# Binding SUMO: Working Through Changes to a 94-Residue Minibinder

The target is small ubiquitin-related modifier (SUMO). Every structure and every binding outcome here is computed, the outcomes from a model's own score of the interface; nothing has been measured.

Target sequence: MANKKPKEGVKTENNDHINLKVAVQFKIKRHTPLSKLMKAYCERQGLSMRQIRFRFNGQPINETDTPAQLKMEDEDTIDVFQQKTGGVY
Starting binder, which is the first running best: SDDDNFVVTIFDDGTITIKRARVVDESEVPPAVAAAFRADANVVRIPFPDGELIKIKEPDLGATFVKDPNTGIAYLLEPDGEIVEFDADDDDDN

A model of the two together, with the target as the first chain:
């Protein structure tokens, strides 16, 4: 029931002008470590880095990975997963 | 430094998207977007016929985002004055 996972890609209506609920945007270069992205995500969502996992094309993303190393291209998405059973309250 | 710029967008629903961006001169920026960059507020909504142009300035990151709702093209102004252009619409439109 408390299953919160984003779909691959954007969870939005497929048509019309969709109002984007943008939390944060910033520029990175293809050789910039993705740790900046991971930190920004955690701050905006109020989550711990230890409770979430980032994946790209099914592969885990490390903080030192770069868009170049992962061969990221336009319109790609990063998948975020929360541990459903690993949480300790 | 050249054509290897990406804009990362993190949405309130937790979705993360990567968009390829290109560096542009201020002369390539629509006048309404340029005016929004000059505005002294962190959030500006400027009415357009088909919606509203939205400016958001992130105080901690210093970057300013402006999206043109008519074209879906967005512009990000970095603290160092560099402007990048990217297509902010979903690829899955239509």
């Amino acid at each position: 029931m408390a299953n919160k996972k984003p779909k691959e890609g954007v969870k939005t209506e497929n048509n019309d002008h969709i109002n984007l609920k943008v939390a944060v945007q910033f520029k990175i270069k293809r050789h910039t470590p993705l740790s900046k992205l991971m930190k920004a995500y955690c701050e905006r969502q109020g989550l711990s880095m230890r409770q979430i996992r980032f994946r790209f094309n099914g592969q885990p993303i490390n903080e030192t990975d770069t868009p170049a190393q992962l061969k990221m291209e336009d319109e790609d998405t990063i998948d975020v997963f929360q541990q459903k059973t690993g949480g300790v309250y | 430094s050249d054509d290897d710029n990406f804009v990362v967008t993190i949405f309130d629903d937790g979705t993360i998207t990567i968009k390829r961006a290109r560096v542009v001169d201020e002369s390539e920026v629509p006048p309404a977007v340029a005016a929004a960059f000059r505005a002294d507020a962190n959030v500006v909504r400027i009415p357009f016929p088909d919606g509203e142009l939205i400016k958001i300035k992130e105080p901690d990151l210093g970057a300013t985002f402006v999206k043109d709702p008519n074209t879906g093209i967005a512009y990000l102004l970095e603290p160092d004055g560099e402007i990048v252009e990217f297509d902010a619409d979903d690829d899955d439109d239509n």

## Trial 1: Asn5→Asp / Gly14→Phe

In the running best, the binder's Asn5, on strand 1, packs against the target's Lys27. Gly14, on strand 2, only grazes the target's Tyr41, Gln45 and Val80. For the Asn5→Asp / Gly14→Phe variant, in which direction does binding to SUMO change?

Prediction: Downward; binding deteriorates, and the running best stays. The model no longer settles on a clear placement for the binder. An acid near Lys27 should suit the charge, so the likelier problem is a bulky ring where glycine had no side chain, though the pair is not separated.

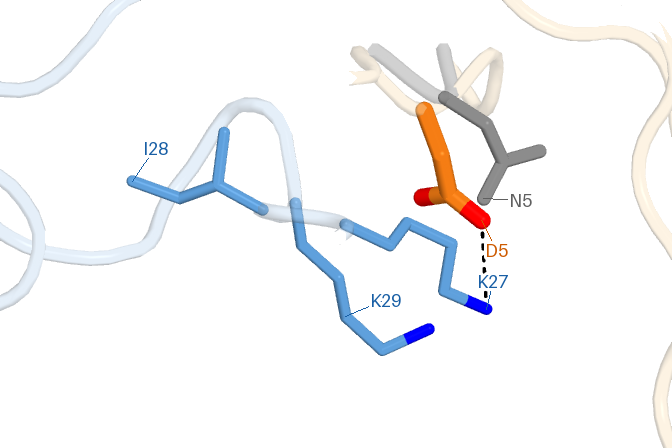
Close-up of Asn5→Asp near the target's Lys27, Ile28 and Lys29, with the old side chain gray, the new one orange and the target's residues blue. These views use one predicted model apiece and draw its polar contacts as dashes; only those that persist from model to model count as bonds in the text.

## Trial 2: Lys19→Gln

Lys19, on the binder's strand 2, packs on the target's Glu75 and forms a salt bridge with it. Characterise the effect of Lys19→Gln on binding to SUMO.

Prediction: Neutral; binding is about unaltered, and the change is not carried forward. Gln19 makes only light contact with Asp74 and Glu75, and neighbouring Ile18 loses its packing on Asp76. Glutamine is polar but uncharged, so the salt bridge goes; its loss seems to cost little at this spot.

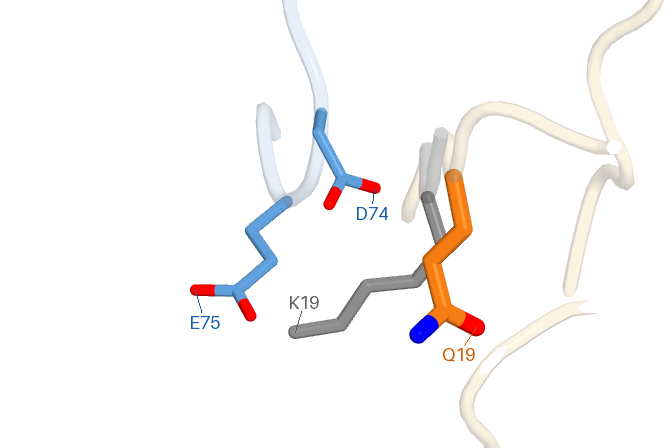
Close-up of Lys19→Gln beside the target's Asp74 and Glu75.

## Trial 3: Ile16→Tyr / Ala63→Gly / Asp93→Glu

Ile16, on strand 2, packs against the target's Leu37, Tyr41, Phe54, Ile78 and Val80, and its backbone pairs with that of Ile78. Ala63, on strand 5, grazes Gln25; Asp93, in the tail, has no steady contact. Is there any binding penalty from these three changes?

Prediction: Yes, a large penalty; the running best stays. No reliable placement remains, so there are no new contacts to read. Tyrosine is bigger than isoleucine and carries a polar hydroxyl, which may not fit this mostly hydrophobic site, but the three changes are not told apart.

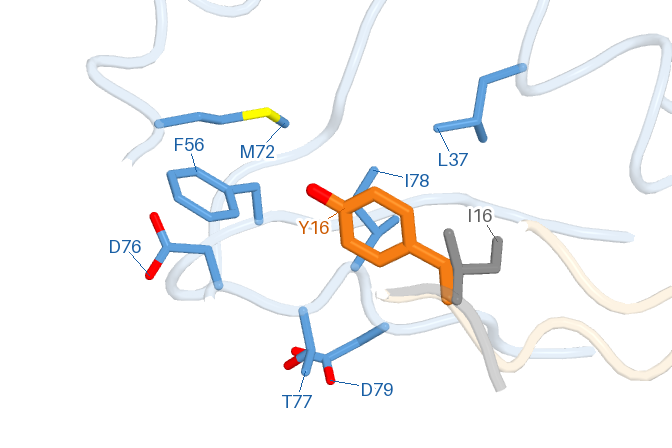
Close-up of Ile16→Tyr, the variant laid onto the earlier design's pose, near target residues including Leu37, Phe56, Met72 and Ile78.

## Trial 4: Ser1→Asn / Phe86→Glu

Ser1, at the start of the binder, has no steady target contact. Phe86, on strand 7, lightly touches the target's Gln25. What verdict would you give Ser1→Asn / Phe86→Glu for binding SUMO?

Prediction: Unfavourable; binding goes down by a wide margin, and the running best stays. The modelled placement becomes uncertain. Phe86 touches so little of the target that its contacts do not explain a loss this large; perhaps a charged residue is poorly tolerated where a hydrophobic ring sat.

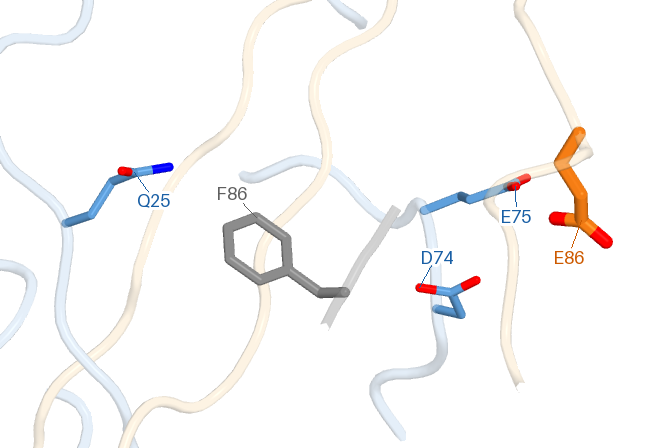
Close-up of Phe86→Glu, the variant laid onto the earlier design's pose, near the target's Gln25, Asp74 and Glu75.

## Trial 5: Arg20→His

Arg20, on strand 2, packs on the target's Asp74, and its backbone hydrogen-bonds to that residue. Does the Arg20→His variant enhance binding of the binder to SUMO?

Prediction: No, binding is about unaltered, and the change is not carried forward. His20 keeps both the packing and the backbone hydrogen bond, while the binder's Glu58 gains a salt bridge with the target's Arg44. A hydrogen bond made by the backbone can survive a change of side chain, which may be why little shifts.

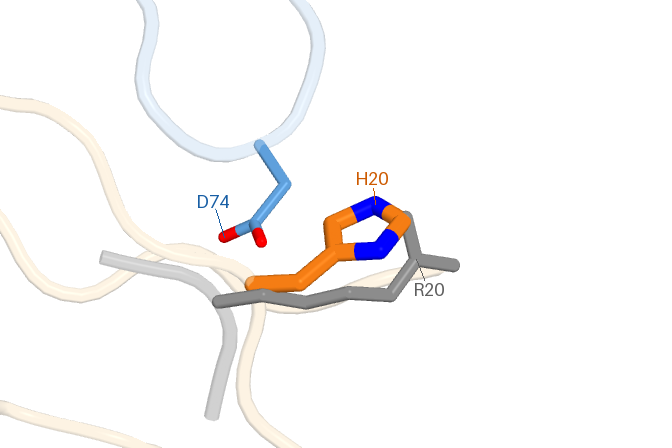
Close-up of Arg20→His beside the target's Asp74.

## Trial 6: Ile16→Lys / Leu76→Asp / Asp91→Glu

Ile16 again faces Leu37, Tyr41, Phe54, Ile78 and Val80 of the target. Leu76, on strand 6, packs on Phe26 and Lys27, while Asp91 in the tail has no steady contact. Would ordering Ile16→Lys / Leu76→Asp / Asp91→Glu give me a better binder than I have now?

Prediction: No, a far worse binder; the running best stays. The model finds no dependable placement. Two hydrophobic side chains that met the target become charged, and charge is costly to bury against hydrophobic neighbours. Which change does more harm is unknown.

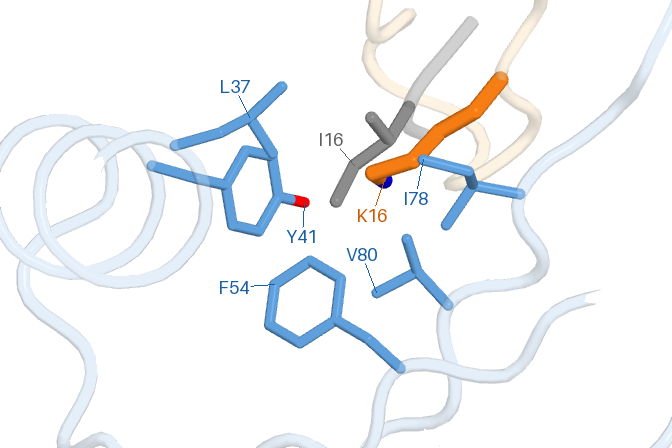
Close-up of Ile16→Lys among the target's Leu37, Tyr41, Phe54, Ile78 and Val80.

## Trial 7: Ile18→Leu / Ala63→Val

Ile18, on strand 2, pairs through its backbone with the target's Glu75 and Asp76 and packs on Asp76 and Ile78. Ala63, on strand 5, grazes Gln25. For the Ile18→Leu / Ala63→Val variant, in which direction does binding to SUMO change?

Prediction: Upward; binding improves, and both changes enter the new running best. Leu18 keeps the backbone pairing and the packing on Ile78 but gives up that on Asp76. Val63 still only grazes Gln25, and Glu58 now bridges to Arg44. That added pairing of opposite charges may help, though the two changes cannot be credited separately.

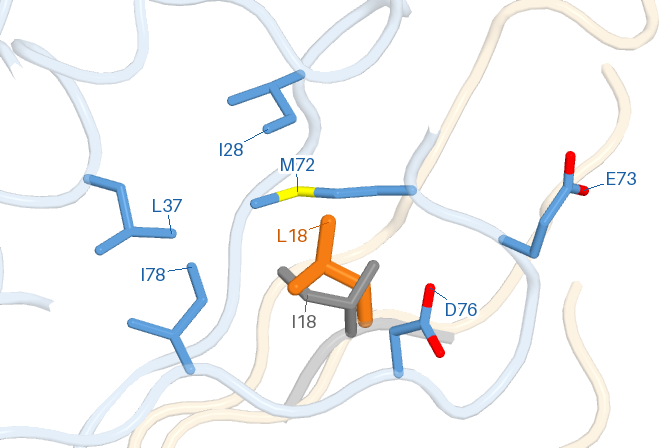
Close-up of Ile18→Leu near target residues including Ile28, Leu37, Asp76 and Ile78.

## Trial 8: Asp4→Phe / Asp12→Thr

Asp4, in the loop before strand 1, pairs with the target's Arg30 through its backbone, packs on it and forms a salt bridge. Asp12, in the loop after strand 1, pairs with Lys21 through its backbone and packs on it. Characterise the effect of Asp4→Phe / Asp12→Thr on binding to SUMO.

Prediction: Neutral; binding is about unaltered, and neither change is kept. Phe4 loses the salt bridge but keeps the other contacts. The Thr12 side chain hydrogen-bonds to the backbone of Leu20, and the residue also packs on Ala23. Gly14's backbone gains a hydrogen bond to Tyr41, while Leu76 loses its packing on Lys27. Gains and losses may simply offset.

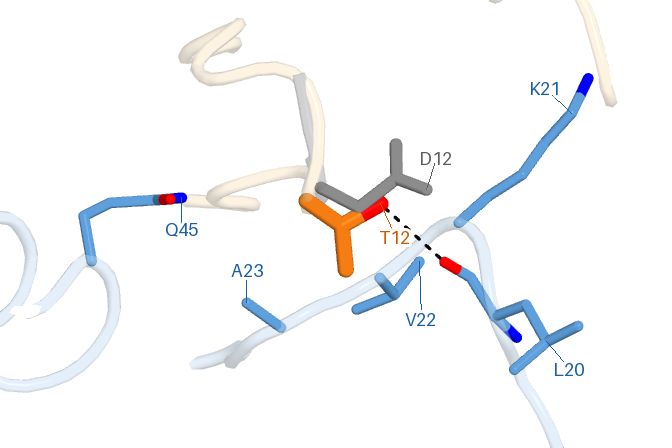
Close-up of Asp12→Thr, the old binder laid onto the new pose, near the target's Leu20, Lys21, Val22, Ala23 and Gln45.

## Trial 9: Leu18→Ile / Glu78→Phe / Glu82→Thr

Leu18 holds the backbone pairing with Glu75 and Asp76 and packs on Ile78. Glu78, on strand 6, packs on the target's Lys27, and its side chain hydrogen-bonds to that residue's backbone. Glu82, on strand 7, forms a salt bridge with Lys27. Is there any binding penalty from these three changes?

Prediction: Yes, a large penalty; the running best stays. Ile18 keeps its pairing and adds Met72, and Phe78 packs on Phe26 and Lys27. Thr82, however, barely reaches Lys27, and Leu61 and Leu76 both come away from Phe26. Removing two acids beside a lysine is a plausible cost, but the changes come as a set.

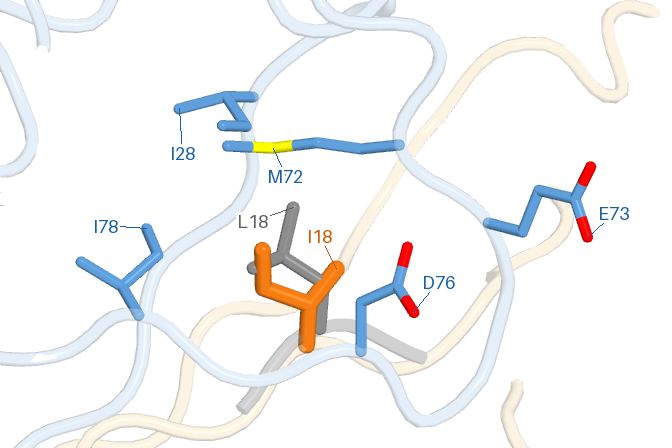
Close-up of Leu18→Ile near the target's Ile28, Met72, Glu73, Asp76 and Ile78.

## Trial 10: Glu58→Asp

Glu58, on strand 4, forms a salt bridge with the target's Arg44. What verdict would you give Glu58→Asp for binding SUMO?

Prediction: Favourable; binding goes up, and Asp58 joins the running best. The salt bridge with Arg44 remains, and the binder's Asp60 now forms one too, while Leu76 loses its packing on Lys27. The shorter acid keeps its charge, and two acids near one arginine probably suit it better than one.

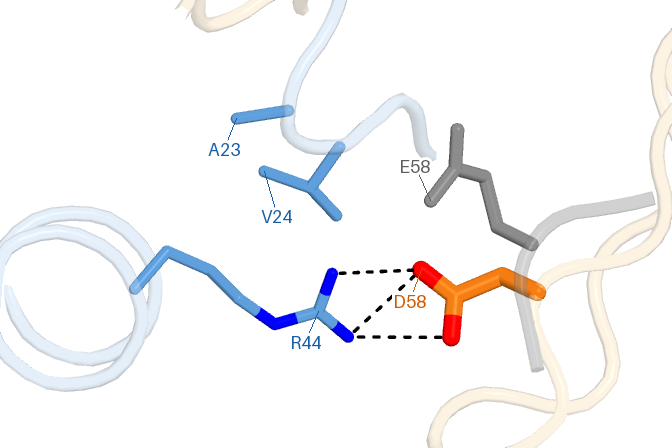
Close-up of Glu58→Asp near the target's Ala23, Val24 and Arg44.

## Trial 11: Glu78→Trp / Phe86→Ser

Glu78 packs on Lys27, with its side chain hydrogen-bonded to the lysine's backbone. Phe86 lightly touches Gln25. Does the Glu78→Trp / Phe86→Ser variant enhance binding of the binder to SUMO?

Prediction: No, it reduces binding greatly, and the running best stays. The binder's placement is no longer clear. Tryptophan is much larger than glutamate, and serine is small and polar where a hydrophobic ring sat; either could be to blame.

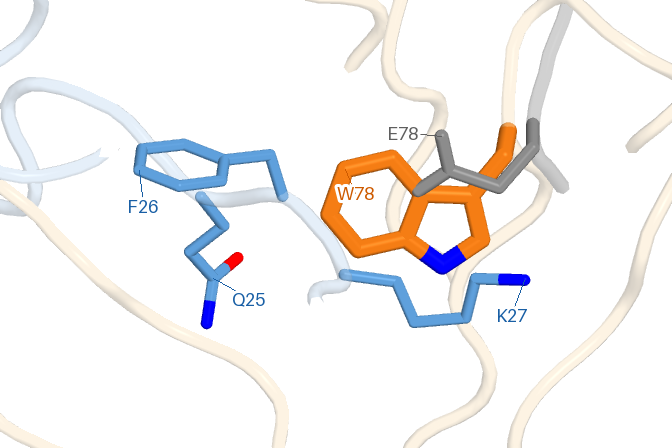
Close-up of Glu78→Trp, the variant laid onto the earlier design's pose, near the target's Gln25, Phe26 and Lys27.

## Trial 12: Lys19→Arg

In the running best, Lys19 forms salt bridges with the target's Asp74 and Glu75 and packs on Glu75. Would ordering Lys19→Arg give me a better binder than I have now?

Prediction: No, a roughly equivalent binder; the change is not carried forward. Arg19 keeps both salt bridges and also packs on Asp74. The positive charge is conserved, which fits the flat result.

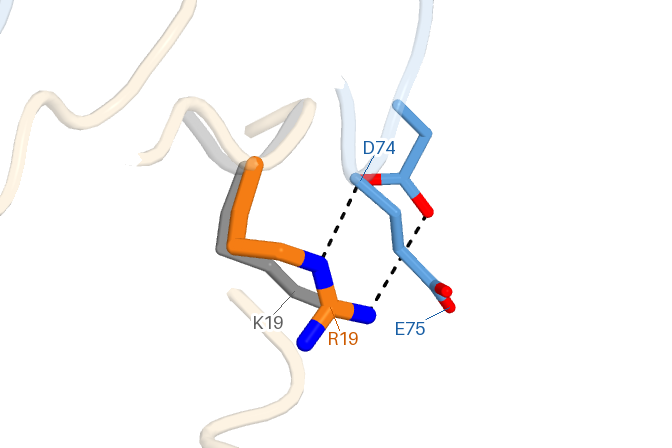
Close-up of Lys19→Arg beside the target's Asp74 and Glu75.

## Trial 13: Asp2→Glu / Phe6→His / Gly14→Pro

Phe6, on strand 1, pairs with the target's Ile28 through its backbone and packs on Arg30, Pro67, Met72 and Glu73. Asp2, near the start of the binder, grazes Lys29, and Gly14 grazes Tyr41, Gln45 and Val80. For this triple variant, in which direction does binding to SUMO change?

Prediction: Downward; binding deteriorates sharply, and the running best stays. No trustworthy placement survives. Histidine is more polar than phenylalanine and may suit this patch less well, but the rigid proline could equally be at fault.

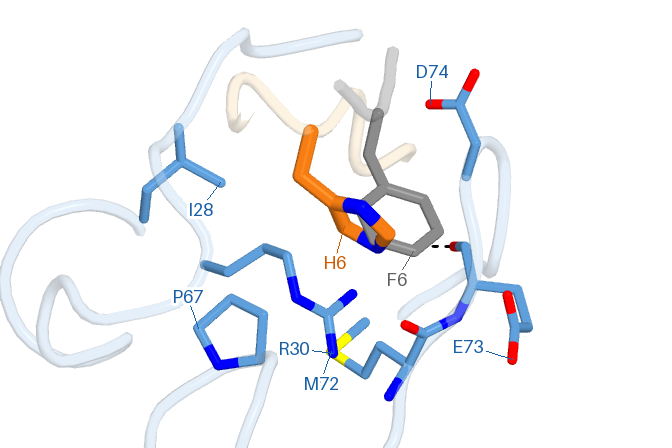
Close-up of Phe6→His near target residues including Ile28, Arg30, Pro67 and Met72.

## Trial 14: Val43→Phe / Ile56→Arg / Glu78→Leu

Val43, on strand 3, and Ile56, on strand 4, have no steady target contact. Glu78 packs on Lys27 and hydrogen-bonds through its side chain to the lysine's backbone. Characterise the effect of Val43→Phe / Ile56→Arg / Glu78→Leu on binding to SUMO.

Prediction: Favourable; binding improves, and all three changes enter the running best. Phe43 still touches nothing on the target, Arg56 lightly meets Val22 and Gln25, and Leu78 keeps its packing on Lys27 without the hydrogen bond. Arg20 also gains a salt bridge with Glu73. The new charge pairing may contribute, but no single change can be credited here.

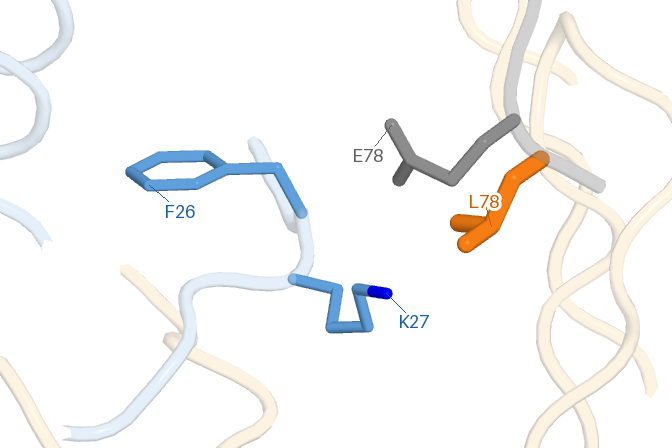
Close-up of Glu78→Leu near the target's Phe26 and Lys27.

## Trial 15: Arg56→Asn

Arg56, on strand 4, makes light contact with the target's Val22 and Gln25. Is there any binding penalty from Arg56→Asn?

Prediction: Yes, a penalty; the running best keeps Arg56. Asn56 has no steady target contact. Asparagine is shorter and uncharged, so it probably cannot reach what arginine touches.

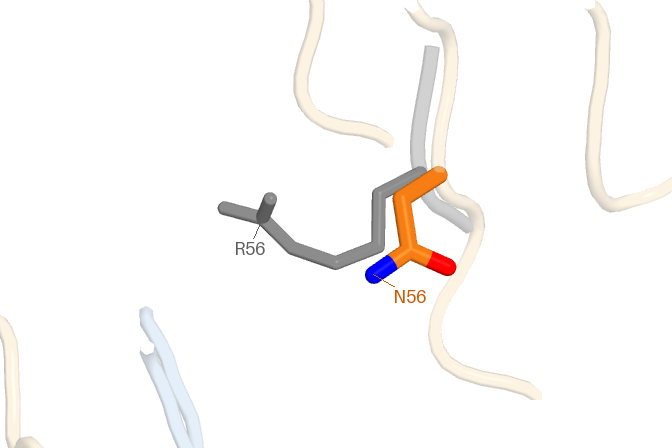
Close-up of Arg56→Asn, the old binder laid onto the new pose, with no target residue close enough to be drawn.

## Trial 16: Ile10→Thr / Asp12→Arg / Phe65→Pro

Ile10, on strand 1, pairs through its backbone with Ala23 and Val24 and packs on Val24, Ala40 and Tyr41. Asp12 pairs with Lys21 through its backbone and packs on it, and Phe65, on strand 5, packs on Gln25. What verdict would you give these three changes for binding SUMO?

Prediction: Unfavourable; binding goes down by a wide margin, and the running best stays. Thr10 keeps the pairing but packs only on Tyr41, Arg12 packs on Ala23 instead of Lys21, and Pro65 touches nothing steadily. Asp58 also loses Arg44, and Leu61 loses Val24. Less hydrophobic contact is a likely cause, shared among the changes in unknown proportion.

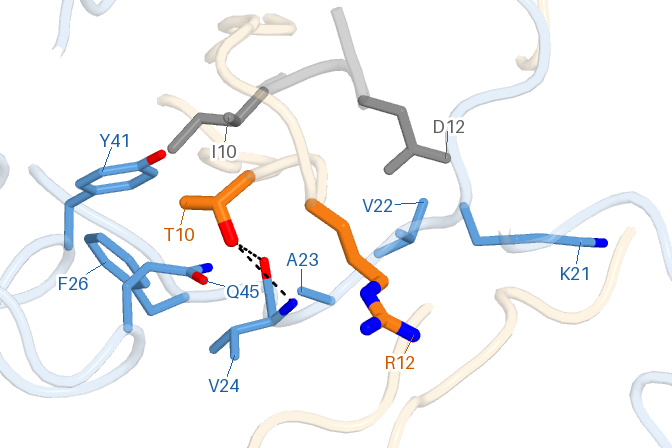
Close-up of Ile10→Thr and Asp12→Arg near target residues including Lys21, Ala23, Val24 and Tyr41.

## Trial 17: Ile16→Tyr / Phe43→Lys

Ile16 still packs among Leu37, Tyr41, Phe54, Ile78 and Val80, with its backbone paired to Ile78. Phe43 has no steady target contact. Does the Ile16→Tyr / Phe43→Lys variant enhance binding of the binder to SUMO?

Prediction: No, it reduces binding greatly, and the running best stays. The model again loses a clear placement. Tyrosine's size and hydroxyl are plausible causes, since Phe43 does not meet the target, but Lys43 could still disturb the binder itself.

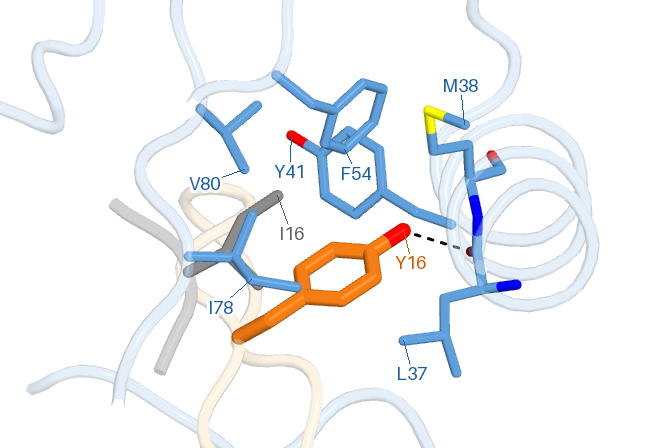
Close-up of Ile16→Tyr near target residues including Leu37, Tyr41, Phe54, Ile78 and Val80.

## Trial 18: Phe11→Trp / Ile16→Leu / Asp60→Leu

Phe11, on strand 1, packs on the target's Leu20 and Val22. Ile16 holds its usual hydrophobic contacts, and Asp60, in a loop, forms a salt bridge with Arg44. Would ordering Phe11→Trp / Ile16→Leu / Asp60→Leu give me a better binder than I have now?

Prediction: No, a far worse binder; the running best stays. Trp11 adds His17, Leu16 keeps every listed contact of Ile16, and Leu60 packs on Arg44 without the salt bridge. Other residues even gain contacts. Losing a negative charge beside Arg44 may hurt, but the contacts do not explain so large a drop.

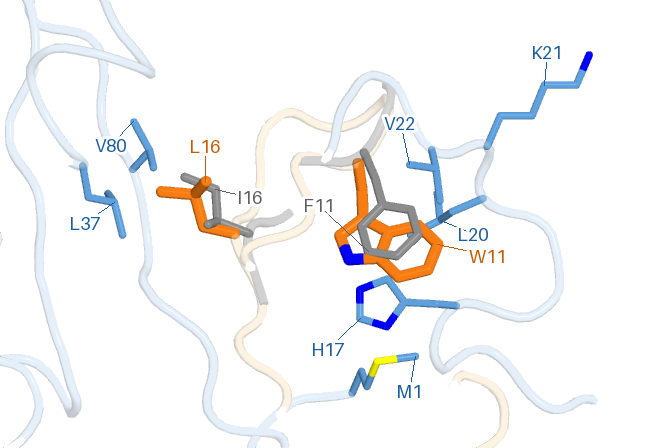
Close-up of Ile16→Leu and Phe11→Trp, the old binder laid onto the new pose, near target residues including His17, Leu20, Val22, Leu37 and Val80.

## Where the design ends up

The overall best is the design from trial 14, predicted to bind far better than the start. It differs by Ile18→Leu, Val43→Phe, Ile56→Arg, Glu58→Asp, Ala63→Val and Glu78→Leu.

Final binder sequence: SDDDNFVVTIFDDGTITLKRARVVDESEVPPAVAAAFRADANFVRIPFPDGELIKRKDPDLGVTFVKDPNTGIAYLLLPDGEIVEFDADDDDDN

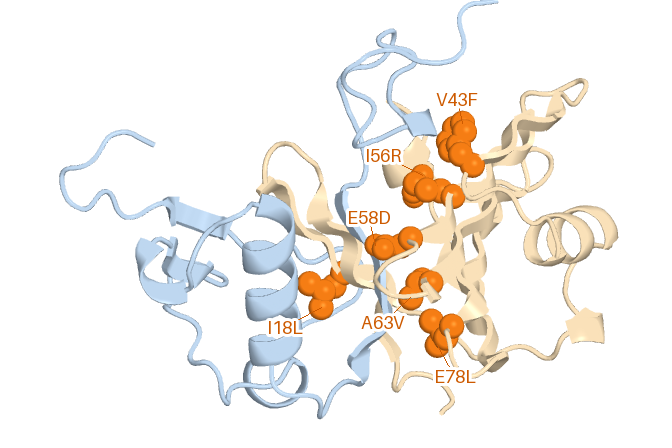
The whole final complex, with the target pale blue, the binder pale orange and the side chains that differ from the start shown as orange spheres.

## What this target wants from a binder

The predictions favor a hydrophobic edge strand that pairs with the target's backbone from Ala23 to Ile28. Phe6, Val8 and Ile10 fill this role, and polar replacements at 6 and 10 appear only in variants that fare far worse. On strand 2, Ile16 sits in a hydrophobic site. Tyrosine, lysine and leucine there all accompany large losses, always alongside other changes, so keeping isoleucine is the cautious choice. Leucine at 18 belongs to a favorable pair.

Charge matters around the rim. Near Arg44, acids look useful: aspartate at 58 is favored on its own, and Asp60 is best kept. Glu82 faces Lys27, where an acid makes sense. Arg56 is favored over asparagine. At 78, leucine arrives with a gain, while phenylalanine and tryptophan arrive with large losses, all in combinations.

Positions 19 and 20 look forgiving: glutamine or arginine at 19 and histidine at 20 change little, though Arg20 was tested before it gained its salt bridge with Glu73. Avoid bulk or proline at Gly14 and polar residues at Phe86, with the caveat that neither was tested alone. One untested spot deserves a look: Asp90 lies close to the target's Glu75, and like charges repel.